A tryptophan sits in the binding site of this CENP-V/GFA domain-containing protein, within reach of both chains of an antibody Fv. Around it lie a patch rich in arginine and lysine and a loop carrying an aspartate and a proline.

Target sequence: MHVTGSCHCGAIRYEAEADPARVALCHCTDCQILSGSAWRASVRVDAADFRVTGEPRVYVKTAASGTRRGQAFCGECGSGLYAFTPADPRVYAIRLGSVDQRAELPPQSQIWCDSAIPWALDVSSLPASPGQ

Starting antibody: VH: QVQLQQSGAEVKKPGESLKISCEASGYTFTDHSIGWVRQMPGKGLEWMGIIYIIASNTRYSPPFQGQVTITADRSITTAYLEWSSLKASDTAMYYCARFGPKDSGGGFDPWGQGTLVTVSS VL: DIQMTQSPDSLAVSLGERATINCESSQTVVNIEDDDDALAWYQQKPGQPPKLLISWGSKRASGVPDRFSGSGSGTSFTLTISSLQAEDVAVYYCQQYLLTPYTFGQGTRLEIK

Every structure and binding effect here was predicted by a model, and none was measured. In each round a script mutated the template, meaning the best design so far. Antibody residues carry H: or L: for the heavy or light chain, target residues have no prefix, and numbering runs sequentially along each chain.

## Round 1: H:A55→L

H:A55, in CDR-H2, rested against P118. Versus the starting template, H:A55→L was predicted to bind better, and it was kept.

The leucine reached A116 and L121, suggesting a gain from covering more nonpolar surface. Elsewhere, H:S33 gained a backbone hydrogen bond to D114, while H:K102 lost its contacts with C28 and D30 and its proximity to the like-charged K61.

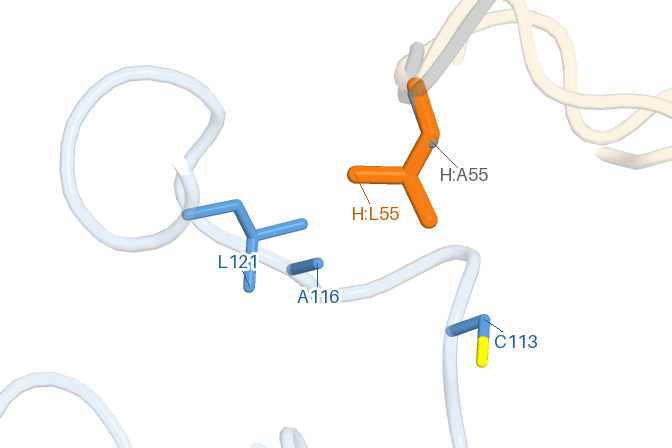
H:A55→L near C113, A116 and L121, with the old binder laid onto the new pose, the old side chain gray, the new one orange and target residues blue. Dashes in these pictures mark polar contacts in a single prediction; a bond that most other predictions lack is treated as absent in the text.

## Round 2: H:D103→F

H:D103, in CDR-H3, hydrogen-bonded to T29 and S115. The computed effect of H:D103→F was a large reduction in binding, so the template stayed.

The variant could not be placed reliably on the target. A phenyl ring cannot make those hydrogen bonds and may have been too bulky for this polar spot.

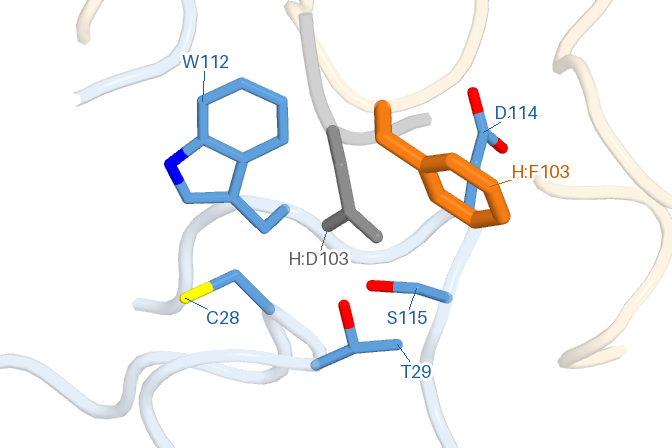
H:D103→F beside T29, D114 and S115.

## Round 3: H:I54→L and L:I32→Q

H:I54 lay against D114 and P118, and L:I32, in CDR-L1, against V43 and R44. Together, the mutations were expected to leave the antibody binding less tightly, and both were dropped.

The leucine only grazed its neighbors. The glutamine kept R44 and hydrogen-bonded to the backbone of R22 and S42, while L:D34 lost a backbone hydrogen bond to R69. Poorer packing at either position could have been responsible.

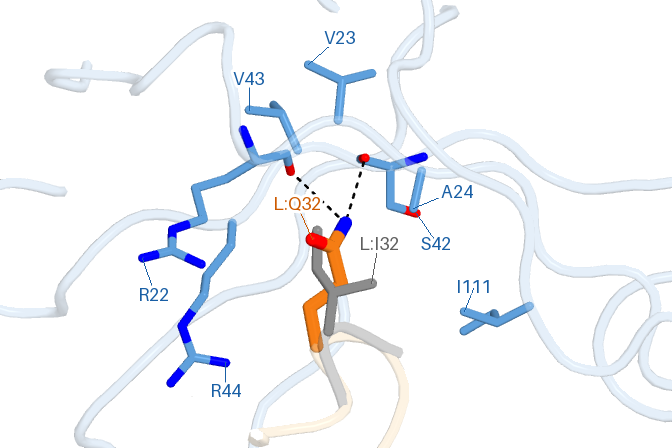
L:I32→Q among R22, S42, V43 and R44.

## Round 4: H:H32→E and H:S104→F

H:H32, in CDR-H1, brushed D114, and H:S104, in CDR-H3, brushed A64 and W112. Versus the template, the pair was predicted to bind far worse and was discarded.

No trustworthy complex emerged. The glutamate may have repelled D114, or the phenylalanine may have crowded W112.

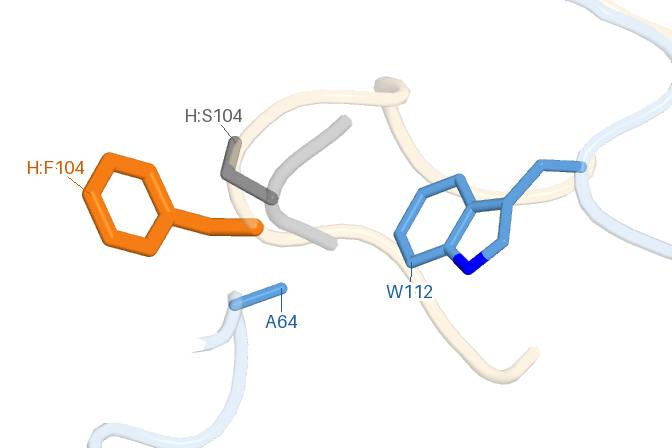
H:S104→F near A64 and W112, with the variant laid onto the earlier design's pose.

## Round 5: L:D35→A

L:D35, in CDR-L1, sat against V91. The modelled effect of L:D35→A on binding was roughly neutral, and the template was unchanged.

The alanine lightly touched R69 and T85, and L:D34 lost its backbone bond to R69. The aspartate side chain apparently contributed little in this template.

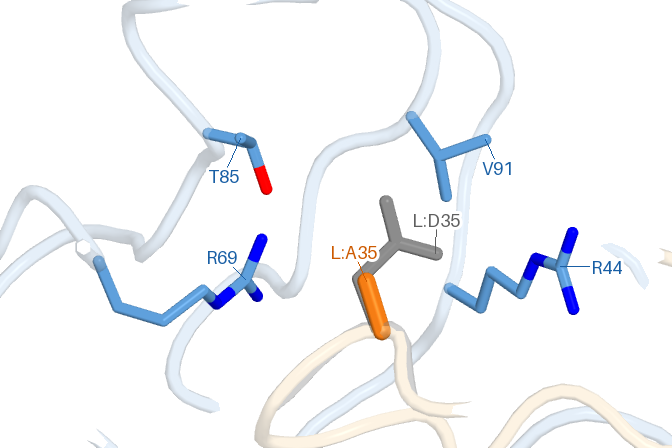
L:D35→A with R44, R69, T85 and V91.

## Round 6: H:L55→G

H:L55 covered A116 and L121. H:L55→G was expected to leave the antibody binding much less tightly, so the leucine stayed.

Glycine made only glancing contact with P118, and H:Y52 replaced H:I54 against D114. Removing the side chain probably cost nonpolar contact and may also have made the loop too flexible.

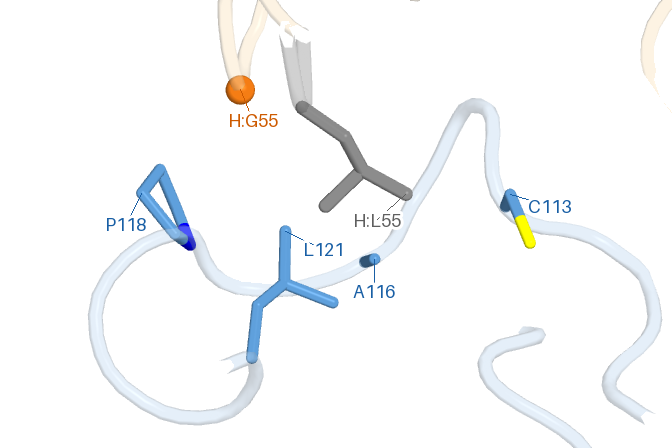
H:L55→G facing A116, P118 and L121.

## Round 7: H:S33→D and L:I32→L

H:S33, in CDR-H1, hydrogen-bonded to D114, while L:I32 leaned on V43 and R44. Versus the template, the double mutant was computed to bind far worse and was set aside.

Its position on the target was too uncertain to read. An aspartate facing D114 would plausibly repel it, though the leucine's different shape could also have mattered.

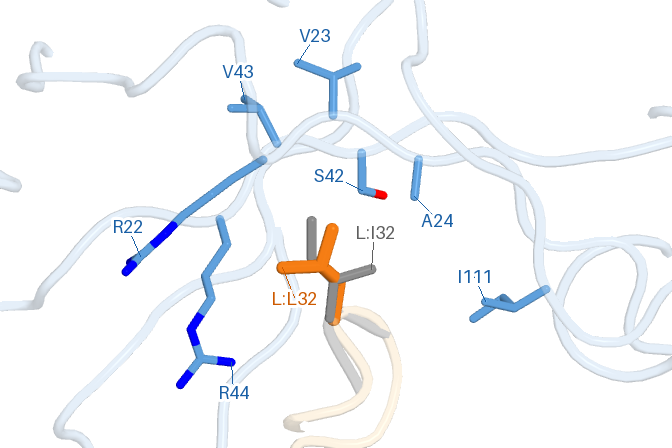
L:I32→L near S42, V43 and R44.

## Round 8: H:I54→R and L:N31→D

H:I54 contacted D114 and P118, while L:N31, in CDR-L1, only skimmed I111 and W112. The predicted effect of the pair was an improvement in binding, and both entered the template.

The arginine kept P118, and the aspartate both packed against and hydrogen-bonded to W112. H:Y52 also met D114, H:K102 regained C28 and L:E33 bonded to S42, although L:D34 lost its backbone bond to R69. A carboxylate is a good partner for tryptophan's ring NH, which may explain the gain, but neither mutation was tested alone.

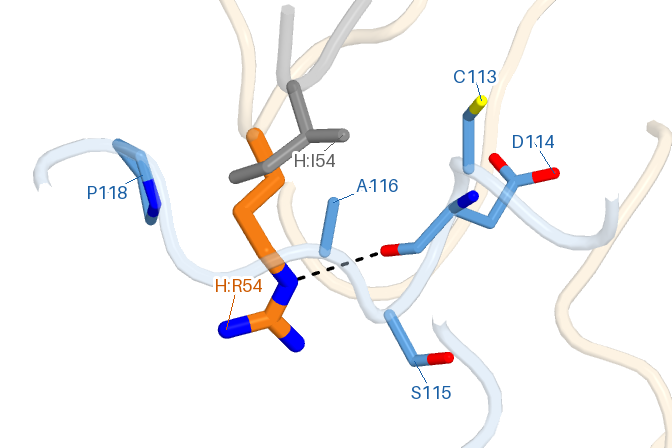
H:I54→R alongside D114, S115 and P118.

## Round 9: H:K102→D and L:D34→A

H:K102, in CDR-H3, lay against C28 and W112. L:D34, in CDR-L1, formed a salt bridge with K61 and touched A63 and R69. The mutations were expected to loosen binding and were not kept.

H:D102 found no lasting partner, and the alanine gave up the salt bridge. L:D35 picked up R69 and T85, but H:Y52, L:K59 and L:Y97 lost contacts. Either mutation could have driven the decline.

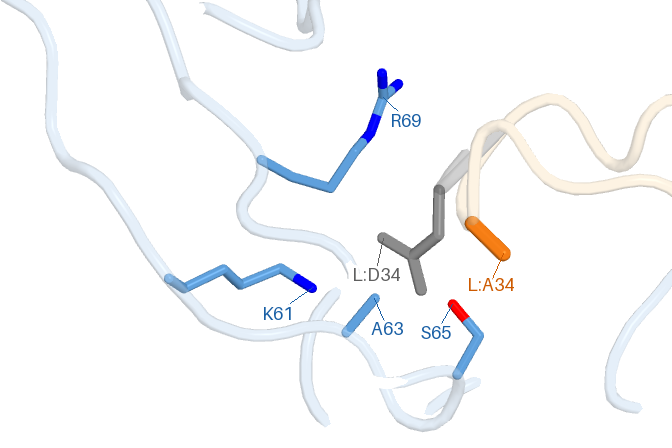
L:D34→A near K61, A63 and R69.

## Round 10: L:D34→Q

This time L:D34, the partner of K61, changed alone. Versus the template, L:D34→Q was predicted to bind far worse, and the aspartate stayed.

The glutamine turned to W112 and the backbone of A64 and S65, while H:K102, L:K59 and L:Y97 lost contacts. New hydrogen bonds apparently could not replace the salt bridge and the arrangement around it.

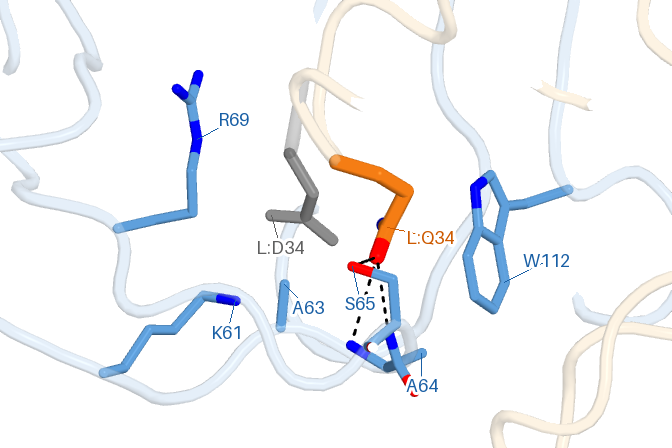
L:D34→Q among K61, A64, S65 and W112.

## Round 11: H:L55→A

H:L55 now touched C113, A116, P118 and L121. The computed effect of returning it to alanine was an improvement in binding, making this the template.

The alanine only brushed those residues, while L:L99 gained contact with S109. The contacts do not readily explain this reversal of round 1. Perhaps the mutations of round 8, including the adjacent H:R54, changed which size fitted best.

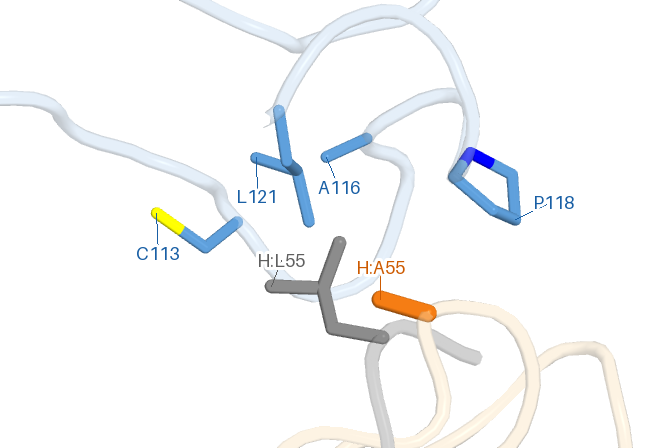
H:L55→A facing C113, A116, P118 and L121.

## Round 12: L:D34→E and L:L98→Y

L:D34 paired with K61 and touched A63, while L:L98, in CDR-L3, rested on I111. The mutations were expected to leave binding much weaker, and both were dropped.

Each new residue kept the same partners, salt bridge included, so the contacts offer no explanation. One or both side chains may simply have been too large.

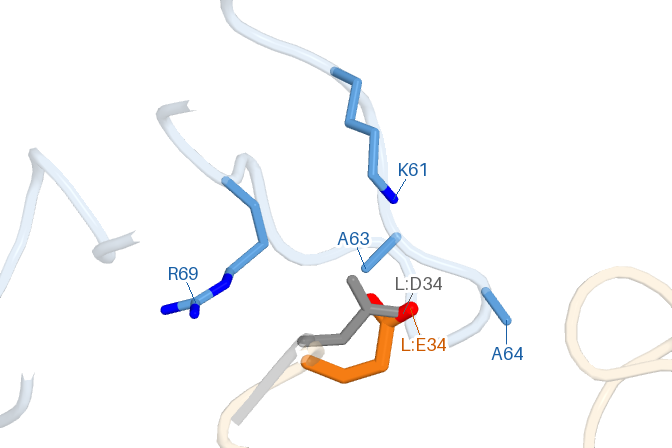
L:D34→E beside K61, A63 and R69.

## Round 13: H:Y52→R and L:D35→I

H:Y52, in CDR-H2, covered C113 and D114. L:D35 by now formed a salt bridge with R44 and touched R69. Versus the template, the pair was modelled as binding far worse and was rejected.

The arginine added a salt bridge to D114. The isoleucine lost R44, met F84 and V91, and made a backbone bond to R69, while L:E33 and L:D36 lost hydrogen bonds to R69 and T67, respectively. Disturbing CDR-L1 or losing the aromatic ring may have outweighed the gains.

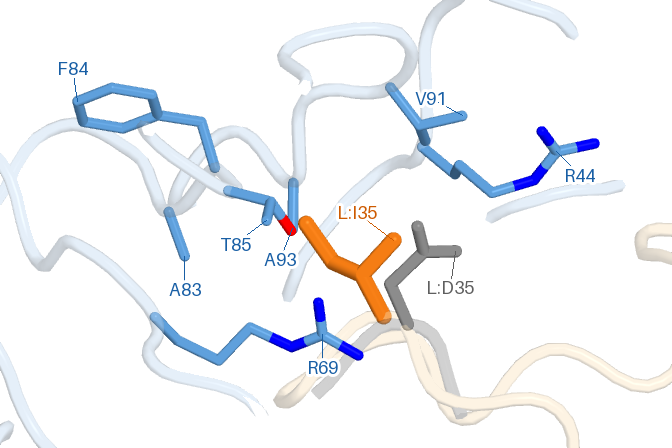
L:D35→I among R44, R69, F84 and V91.

## Round 14: H:I53→L and L:E33→D

H:I53, in CDR-H2, had no consistent target contact. L:E33, in CDR-L1, formed salt bridges with R40 and R95, touched C26 and C31, and hydrogen-bonded to S42 and R69. The predicted effect on binding was an improvement, and both mutations were kept.

The leucine likewise found no steady partner, and the aspartate retained everything except S42. H:R54 settled against S115 and H:A55 against A116, while H:F99 left W112. The shorter acid may have fitted better, or the leucine may have adjusted CDR-H2 indirectly.

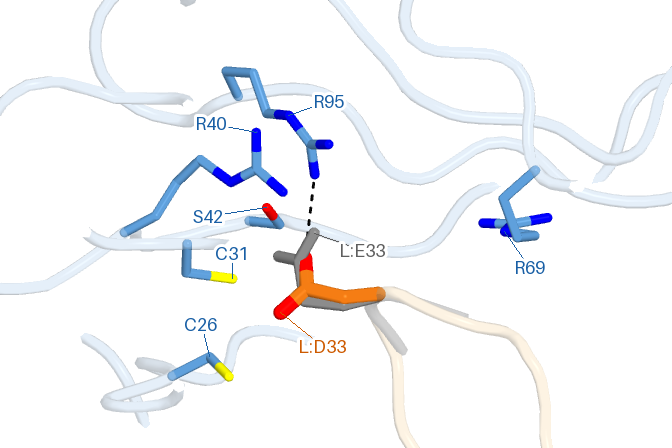
L:E33→D with C26, C31, R40 and R95.

## Round 15: L:W56→L and L:L98→M

L:W56, in CDR-L2, lay against S65 and W112, and L:L98 against I111. The mutations were expected to leave the antibody binding less tightly, so the template stood.

The leucine touched A64 and S65 but missed W112, while the methionine kept I111. H:F99 regained W112, and L:D36 lost contacts with S65 and T67. Lost aromatic packing is a plausible cause, though the methionine cannot be excluded.

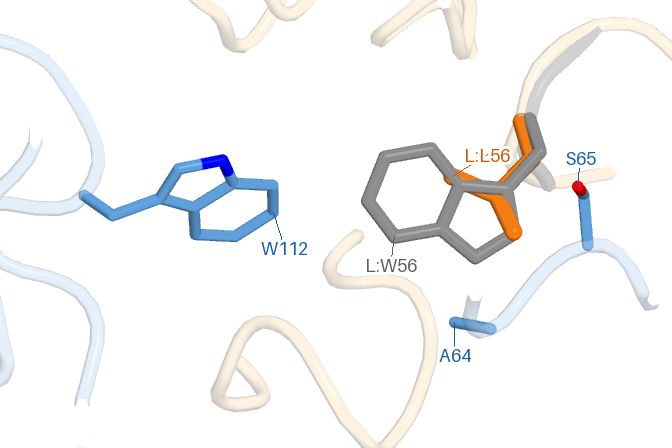
L:W56→L near A64, S65 and W112.

## What this target wants

The best design came from round 14 and was predicted to bind far better than the start, with a confidently modelled interface. It carried H:I53→L, H:I54→R, L:N31→D and L:E33→D.

Final antibody: VH: QVQLQQSGAEVKKPGESLKISCEASGYTFTDHSIGWVRQMPGKGLEWMGIIYLRASNTRYSPPFQGQVTITADRSITTAYLEWSSLKASDTAMYYCARFGPKDSGGGFDPWGQGTLVTVSS VL: DIQMTQSPDSLAVSLGERATINCESSQTVVDIDDDDDALAWYQQKPGQPPKLLISWGSKRASGVPDRFSGSGSGTSFTLTISSLQAEDVAVYYCQQYLLTPYTFGQGTRLEIK

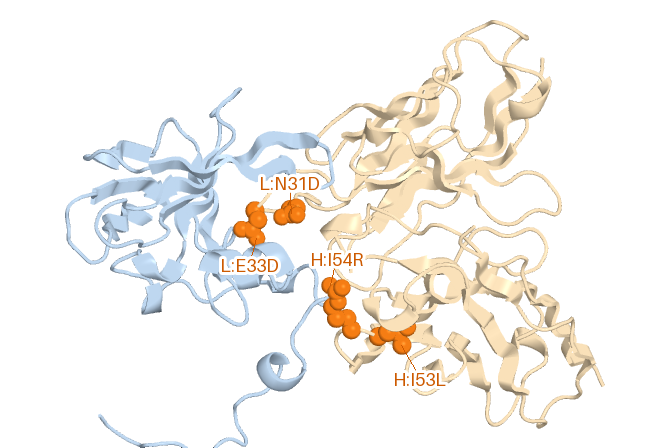
The final complex, with the target pale blue, the antibody pale orange and side chains that differ from the start as orange spheres.

The predictions favor an acidic CDR-L1 against the basic patch, with L:D33 facing R40 and R95 and L:D34 facing K61. Nearby, nonpolar L:I32 covers V43 and R44, and L:D36 hydrogen-bonds to S65 and T67. L:D35 pairs with R44, although an earlier template tolerated alanine there.

Around W112, they favor a hydrogen-bond acceptor at L:D31 and packing from H:K102 and the aromatic L:W56 and L:Y97, with L:L98 on neighboring I111. Along the loop that follows, they favor aromatic H:Y52, long H:R54 and small polar side chains at H:S33 and H:D103. At H:55, the choice between alanine and leucine depended on context.

The clearest things to avoid are glycine at H:55, phenylalanine at H:103 and glutamine at L:34, each tested alone. Paired mutations also caution, less directly, against acids facing D114 and bulky rings at H:104 or L:98.